# Shaping a helical minibinder against a MobA/VirD2-like nuclease domain

The starting design was an 80-residue minibinder that laid its first and third helices against the target, a MobA/VirD2-like nuclease domain-containing protein from Eubacteriales.

Target sequence: MAITKILNIQESEGRNPTTHLKNALEYIQNPDKTEECVLVGGINCLPDTAFEQMEETKNIFNKTGKRQGYHVIISFSPEEKVSAEQAIYVLEHFAKDVLGEDYEAVYAVHTDREHMHGHLIWNSVSMTTGKKYNSPKGNWKNHLQPIEIIWR

Starting binder: SDEILRQFFRKLRSDMEKAAVDYLEIKKENGGLSAEEVEKLEKLLYEVYEPVAEEYYEKYGLDEKIMEHSYRILARLLIN

The predicted pose of the binder on its target:
Amino acid sequence: MAITKILNIQESEGRNPTTHLKNALEYIQNPDKTEECVLVGGINCLPDTAFEQMEETKNIFNKTGKRQGYHVIISFSPEEKVSAEQAIYVLEHFAKDVLGEDYEAVYAVHTDREHMHGHLIWNSVSMTTGKKYNSPKGNWKNHLQPIEIIWR
Amino acid sequence: SDEILRQFFRKLRSDMEKAAVDYLEIKKENGGLSAEEVEKLEKLLYEVYEPVAEEYYEKYGLDEKIMEHSYRILARLLIN
């Protein structure tokens, strides 16, 4: 059974509110953890330029402050022996379910630990509506349970 | 309102992907496009963009800067 953790990416102190988002995107794309970026993918953006694209979207809609993005971490049980390819499959389907086609996002699979970890970071501002992502008080497990049933 | 921009984005994506099919195959096979291929694809994609943008501007008053932003998102993905 996978464990899901959600982190809010807050605006940074100082002049540039997006520094925490930039650092988070760089962290999850670390080549040492992602098989030299083989296990990194983009949704509506290129991983290499994702931060700049997310910033452009914020600027065009005049929503550069407050919540900058969201970071979901999916930790797979070692008992399930999930492969990197299976982890990517889970991330891609989870992202489609929670984001639709409306947000720039980056996903990455980290393989440097015993437990496989999936990361998904997405922009707080929609490129197709200009609205902030509304993360209602919902159970994120509802989006994983159908996928986990298939893998079991 | 926000539904119109989403319609525009989806239509533009579909039209640009259809126009770019041969270049996407070249990019996949060769691991990228040559500078000449990029220039030709950029011209082709912008020629697809213009009539769609004009339609949504005339019909719905959709903001030109926002539509160009959508174009840049999609073109960047198709070219790179």

Every structure and binding effect described here came from prediction, and none was measured.

Binder helix 1 ran along the target's Met127–Lys131 loop and offered arginines to the acidic target residues Glu101 and Asp102. Helix 3 crossed the target helix spanning Gln53 to Phe61 and ended beside the target's Asn44–Leu46 loop. Each variant was built on the best design so far, called the reference, and compared with it. Mutations always refer to the binder.

## The contacts of helices 1 and 3

The first variant was Arg6Asp + Ser70Trp. Arg6 had formed a salt bridge with target Asp102 and leaned on Thr128, while Ser70 had no stable contact. In the model, the pair appeared to leave the binder far worse at binding, with no reliable placement. Aspartate may have repelled target Asp102, though the bulky tryptophan could also have interfered.

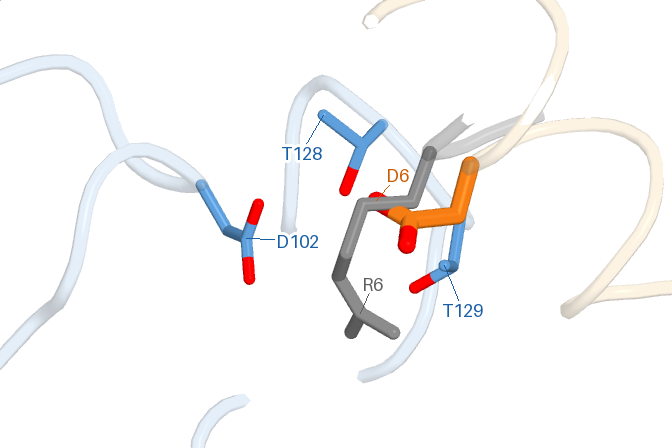
Arg6Asp beside target Asp102, Thr128 and Thr129, with the old side chain gray, the new one orange and target residues blue. These views use one predicted model apiece and draw its polar contacts as dashes; the description keeps to bonds found in a majority of the models.

Next came Arg6Met + Phe9Leu + Arg13Leu + Asn80Gln. Besides Arg6, this replaced Phe9, which rested on target Met127 and Thr128; Arg13, which bonded to target Asn44 and Glu101; and Asn80, which touched target Leu46. If made, these mutations would probably compromise binding severely. No dependable pose emerged, perhaps because helix 1 lost charge pairing and aromatic packing together.

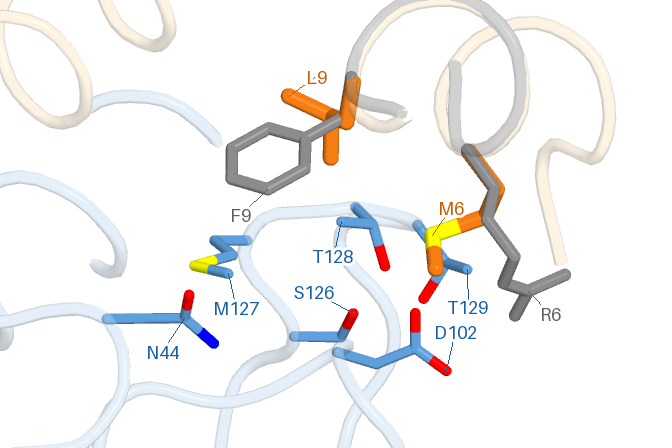
Arg6Met and Phe9Leu, overlaid on the reference pose, near target Asp102, Met127 and Thr128.

Arg13Val + Ile73Val + Leu77Asn altered Arg13 along with Ile73, which lay against target Met127, and Leu77, which covered target Asn44, Cys45 and Leu46. The variant was expected to bind far less tightly than the reference. Its position was uncertain, but a smaller residue at 73 and a polar one at 77 plausibly thinned helix 3's hydrophobic face.

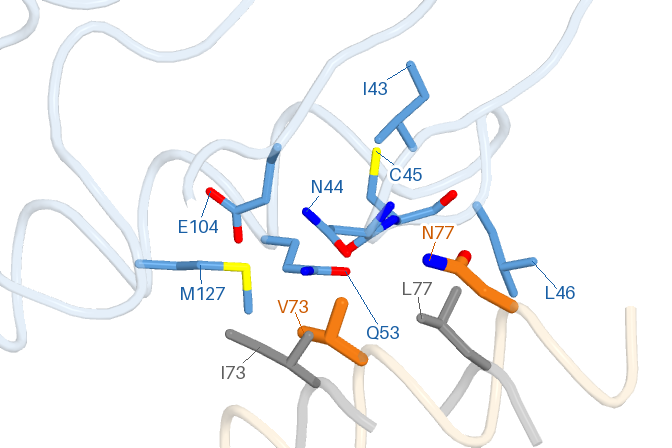
Ile73Val and Leu77Asn near target Asn44, Cys45, Leu46 and Met127.

In Asp2Asn + Lys65Arg + Ile66Val + Ile73Val, the original Asp2 had touched target Thr129 and paired with Lys131. Lys65 had grazed target Ile60, while Ile66 and Ile73 met target Phe61 and Met127, respectively. The predicted interface bound worse. The binder shifted, and of the new residues only Val73 held a contact, still with target Met127. Arg10 lost its salt bridge to target Glu101, Arg13 its bond to Asn44, and Leu77 its contact with Leu46, suggesting that small trims together could unseat distant contacts.

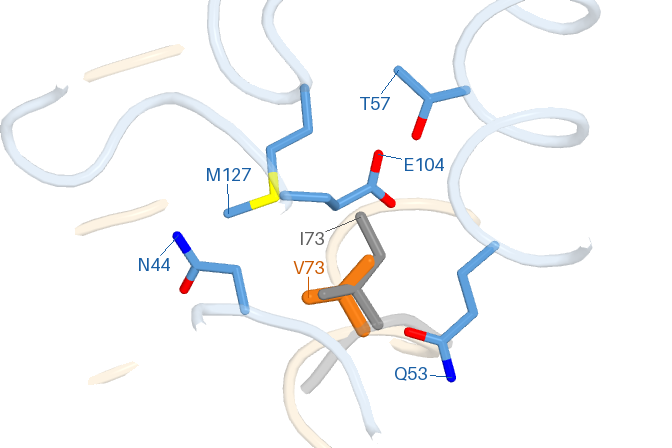
Ile73Val among target Asn44, Gln53, Thr57 and Met127.

Asp2Gln + Leu5Lys again replaced the partner of target Lys131, along with Leu5, which had nestled against target Phe61 and Thr128. Modelled binding appeared no better or worse, so the reference stayed. Both new residues touched only target Thr129, and Arg13 lost its hydrogen bond to target Asn44. Apparently the displaced contacts were dispensable or offset here.

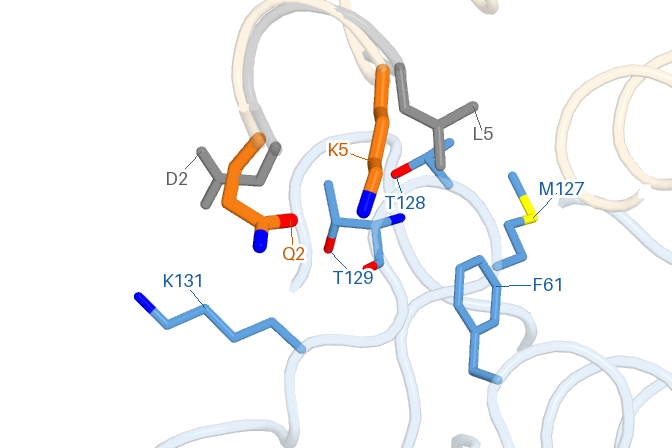
Asp2Gln and Leu5Lys near target Phe61, Thr128, Thr129 and Lys131.

Arg13Tyr + Arg76Lys + Asn80His changed the partners of target Glu101 and Leu46, together with Arg76, which had lain on target Gln53 and paired with Glu56. Binding would probably be badly compromised by this combination. The model could not settle the complex. Lysine preserved the charge at 76 but not arginine's reach, one possible contributor among several.

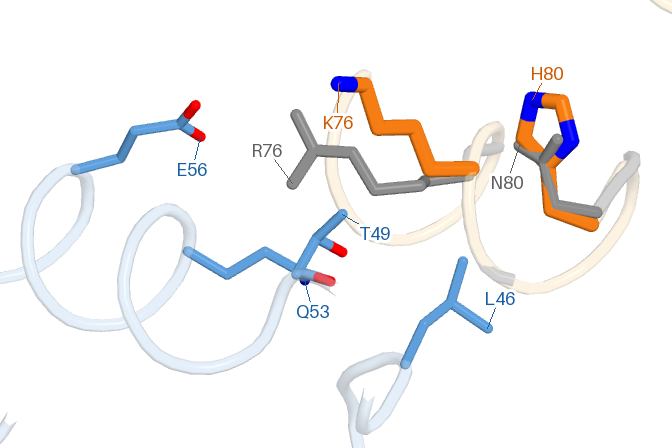
Arg76Lys and Asn80His, overlaid on the reference pose, near target Leu46, Gln53 and Glu56.

Leu5Gln + Ser70Ile replaced the leucine against target Phe61 and Thr128 and the unengaged serine. This variant was predicted to bind much less tightly and had no trustworthy pose. Since lysine had been tolerated at 5, lost hydrophobicity there seemed an insufficient explanation; isoleucine, branched close to the backbone, may have fitted poorly at 70.

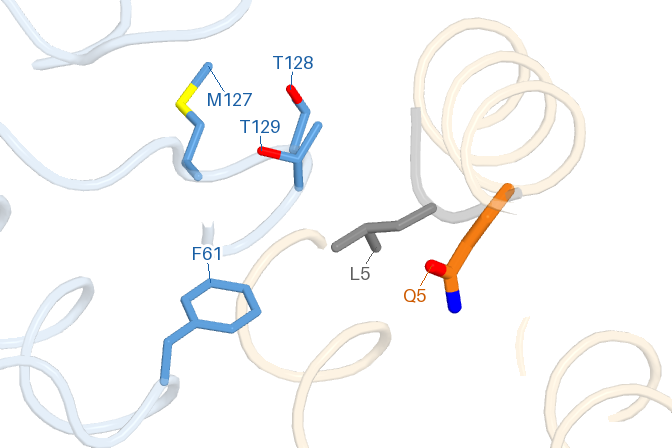
Leu5Gln, overlaid on the reference pose, near target Phe61 and Thr128.

Leu5Met + Arg6Phe + Arg76Asn + Leu77Phe replaced the arginines paired with target Asp102 and Glu56, and the leucines on target Phe61 and Leu46. The computed interface bound far worse. No clear arrangement was found, suggesting that added aromatic bulk could not substitute for charge pairing.

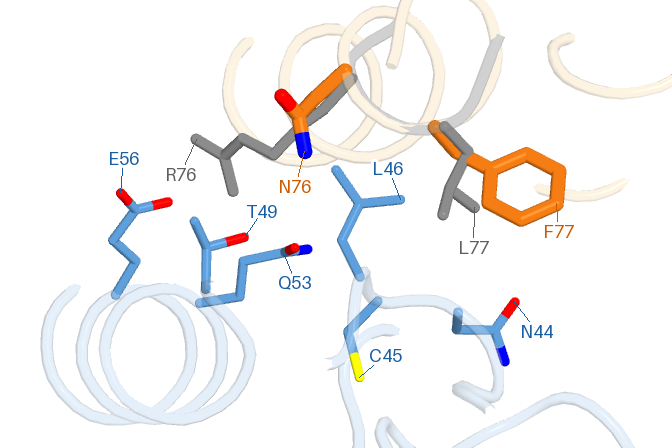
Leu77Phe and Arg76Asn, overlaid on the reference pose, near target Asn44, Leu46, Gln53 and Glu56.

Leu5Tyr + Arg6Tyr + Arg13Lys changed helix 1 residues that had met target Phe61, Asp102 and Glu101, respectively. In the model, binding appeared far poorer, and the binder's placement was again unresolved. Neighboring tyrosines may have crowded the target's Thr128 loop while removing the charge opposite Asp102.

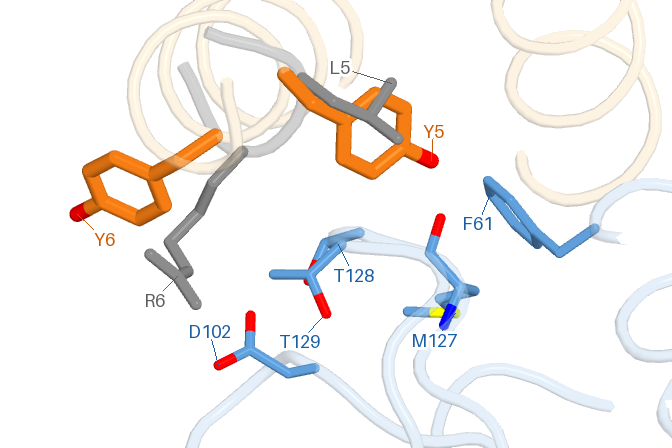
Leu5Tyr and Arg6Tyr, overlaid on the reference pose, near target Phe61, Asp102 and Thr128.

## Around target Met127 and Thr128, and the binder's outer surface

Leu24Gln + Gly32Ser + Glu47Lys + Ser70Leu changed residues that had no lasting contact with the target. If made, these mutations would probably improve binding, and the variant became the reference. Leu70 now lay against target Met127, although Arg13's hydrogen bond to target Asn44 disappeared. The other new residues stayed clear of the target, making this hydrophobic contact the likeliest explanation, though it was not tested alone.

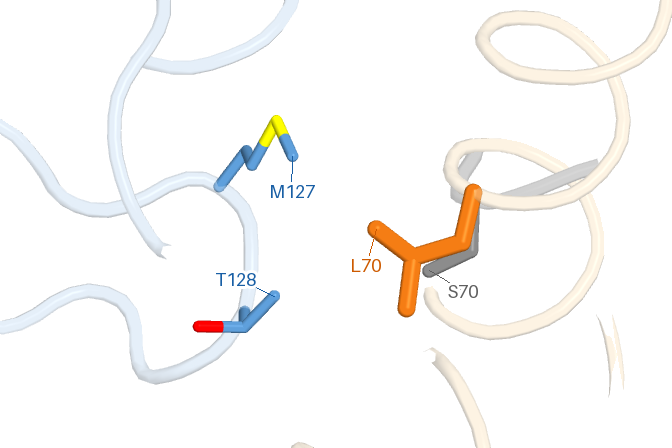
Ser70Leu beside target Met127 and Thr128.

Arg13Tyr + Leu77Ile replaced the arginine still paired with target Glu101 and the leucine covering target Asn44 to Leu46. The variant was expected to bind far less tightly than the new reference. Tyr13 made no stable contact, and Ile77 kept only target Asn44. Isoleucine's different branching may have spoiled the fit, though tyrosine could share the blame.

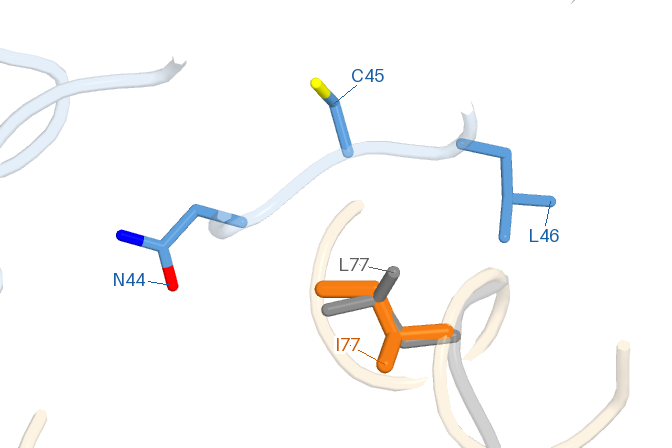
Leu77Ile beside target Asn44, Cys45 and Leu46.

In Leu5Asn + Arg13Lys + Glu29Arg, Leu5 had touched target Phe61 and Thr128, Arg13 had paired with target Glu101, and Glu29 had made no contact. The predicted interface bound far better, and all three mutations were carried forward. Asn5 packed against target Thr128 and hydrogen-bonded to its backbone, while Arg6 gained target Thr129 and Leu70 gained Thr128. Neither Lys13 nor Arg29 held a contact. The short amide plausibly drew the binder snugly onto the loop, and the salt bridge from position 13 was evidently expendable here.

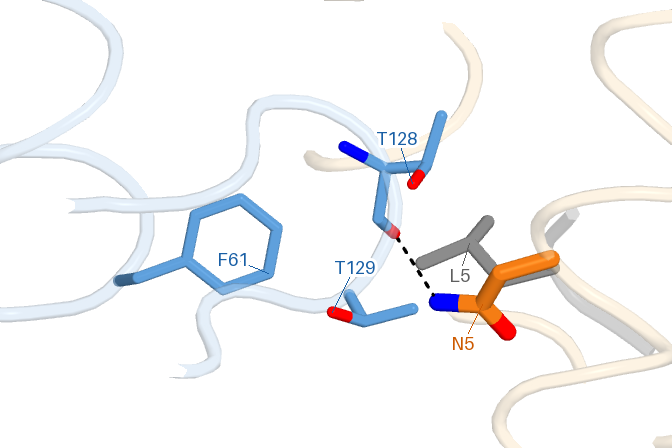
Leu5Asn near target Phe61, Thr128 and Thr129.

Glu25Lys + Glu64Lys reversed the charges of two residues that did not engage the target. In the model, this appeared to improve binding, and the variant became the reference. Neither lysine engaged the target either, so contacts did not explain the gain. Long-range attraction to the target's acidic residues was one possibility.

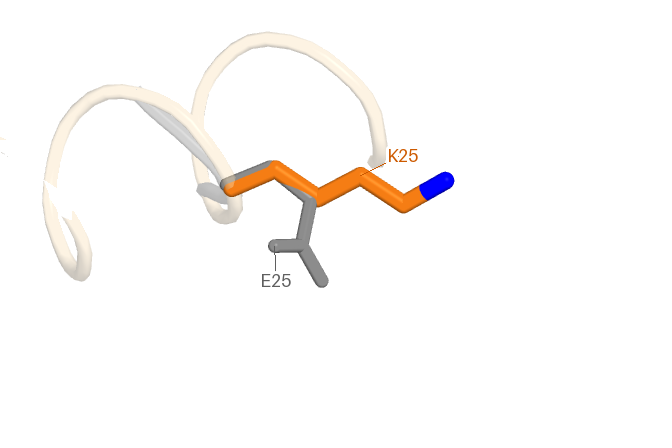
Glu25Lys, with no target residue close enough to be drawn.

Asn5Gln + Arg10Asn lengthened the amide bonded to target Thr128 and replaced an arginine that now only brushed target Glu101. Binding would probably suffer greatly from this pair. Gln5 kept the backbone hydrogen bond but lost the packing, and Asn10 touched nothing consistently. The extra methylene may have loosened the fit, although the loss of charge at 10 could also have mattered.

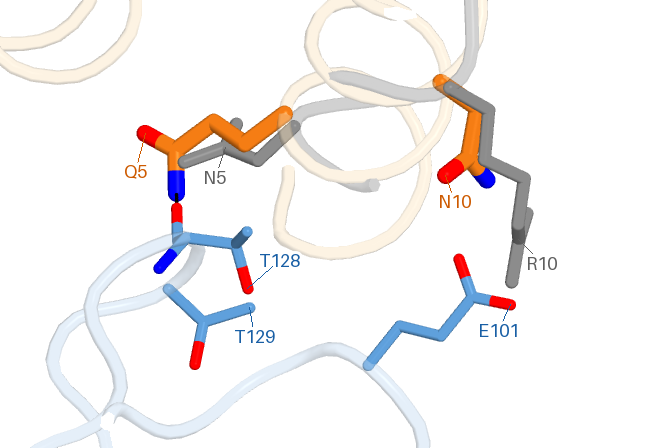
Asn5Gln and Arg10Asn near target Glu101, Thr128 and Thr129.

## Helix 3 and its neighbors on helix 1

Leu70Val + Arg76Leu replaced the leucine spanning target Met127 and Thr128 and the arginine paired with target Glu56. The variant was predicted to bind less tightly. Val70 reached only target Thr128, while Leu76 met target Leu46 instead of Glu56. That new hydrophobic contact apparently did not repay the losses.

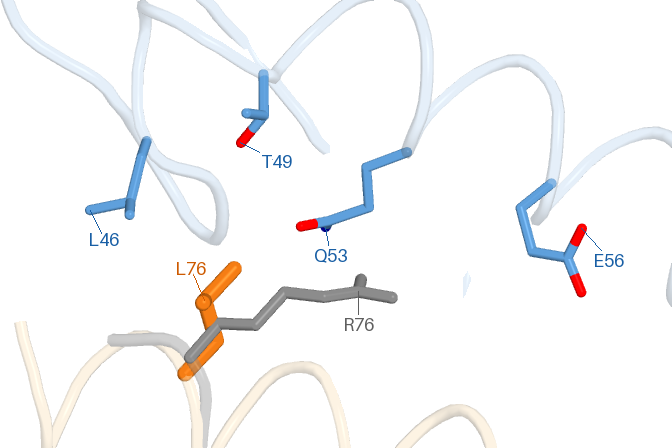
Arg76Leu near target Leu46, Gln53 and Glu56.

Leu70His + Asn80Ser changed the same leucine and the terminal residue resting on target Leu46. The modelled interface bound worse. His70 touched target Thr128 and hydrogen-bonded to the backbone of Met127, but Ser80 scarcely reached target Leu46, and Asn5 lost its hold on target Thr128. The new hydrogen bond may have come at the cost of the loop's overall fit.

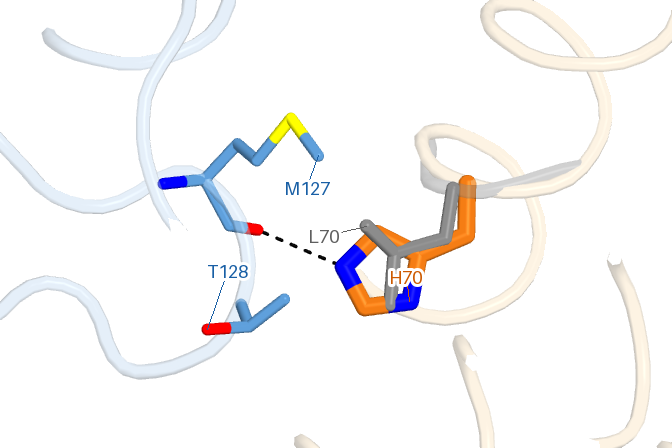
Leu70His beside target Met127 and Thr128.

Asp2His + Leu70Thr replaced the aspartate paired with target Lys131 and, again, the leucine on target Met127 and Thr128. In the model, binding appeared far worse. His2 still touched target Thr129 and Lys131, trading the salt bridge for a bond to the Thr129 backbone. Thr70 only skimmed target Met127, and Asn5 again let go of Thr128, suggesting that Leu70 helped hold it in place.

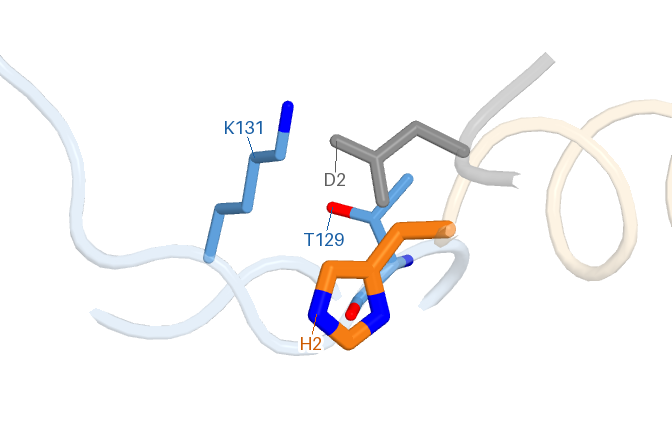
Asp2His beside target Thr129 and Lys131.

In Arg6Gly + Ile73Leu + Asn80Ala, Arg6 had engaged target Asp102 and Thr129, Ile73 target Gln53 and Met127, and Asn80 target Leu46. These mutations would probably weaken binding. Leu73 kept isoleucine's contacts and added target Asn44, and Ala80 still met Leu46, but Gly6 made no contact. The missing arginine, perhaps compounded by glycine's tendency to loosen helices, was the likeliest cause.

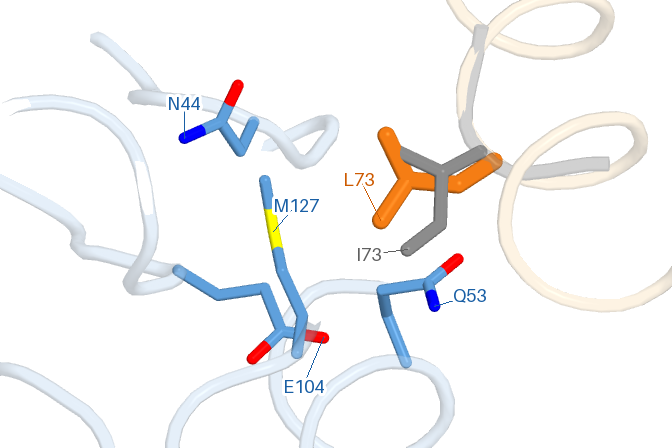
Ile73Leu among target Asn44, Gln53 and Met127.

Phe9Gln + Arg10Asp + Ile73Met + Arg76Glu replaced two hydrophobic partners of target Met127 and the arginines facing target Glu101 and Glu56. The variant was expected to bind far less tightly, and no credible pose was found. Acids facing acids probably repelled, while glutamine removed the aromatic cover from the target's loop.

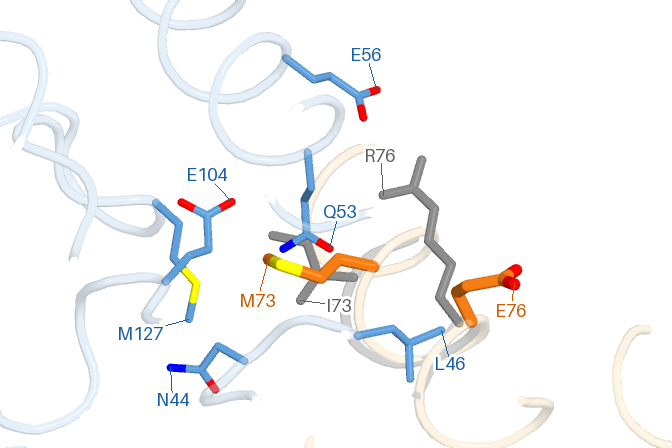
Ile73Met and Arg76Glu, overlaid on the reference pose, near target Gln53, Glu56 and Met127.

## The whole interface

The best design carried Leu5Asn + Arg13Lys + Leu24Gln + Glu25Lys + Glu29Arg + Gly32Ser + Glu47Lys + Glu64Lys + Ser70Leu. It had a confidently modelled interface and was predicted to bind far better than the start.

Final binder: SDEINRQFFRKLKSDMEKAAVDYQKIKKRNGSLSAEEVEKLEKLLYKVYEPVAEEYYEKYGLDKKIMEHLYRILARLLIN

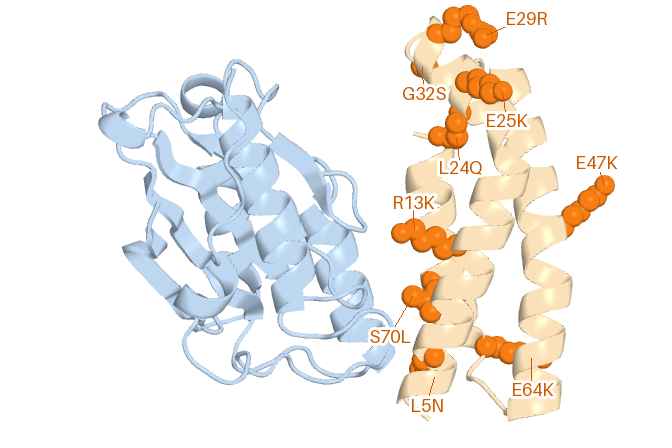
The final complex, with the target pale blue, the binder pale orange and side chains that differ from the start as orange spheres.

Because mutations came in groups, preferences at single positions remained inferences. The predictions favored close packing around target Met127 and Thr128, with phenylalanine at binder position 9, leucine at 70, isoleucine or possibly leucine at 73, and a short, backbone-bonding asparagine at 5. Around this center, the favored design paired Arg6 with target Asp102, Arg72 and Arg76 with target Glu56, and, less critically, Asp2 with target Lys131. Leu77 and Asn80 covered the target's Leu46 loop, Ile66 met target Phe61, and His69, never varied, hydrogen-bonded to target Thr57.

The predictions also leaned toward a more positive binder surface. They disfavored variants that placed acids opposite the target's acidic residues, replaced Arg6, Arg76 or Leu77, put glutamine or tyrosine at 5, or exchanged Leu70 for a polar or β-branched side chain.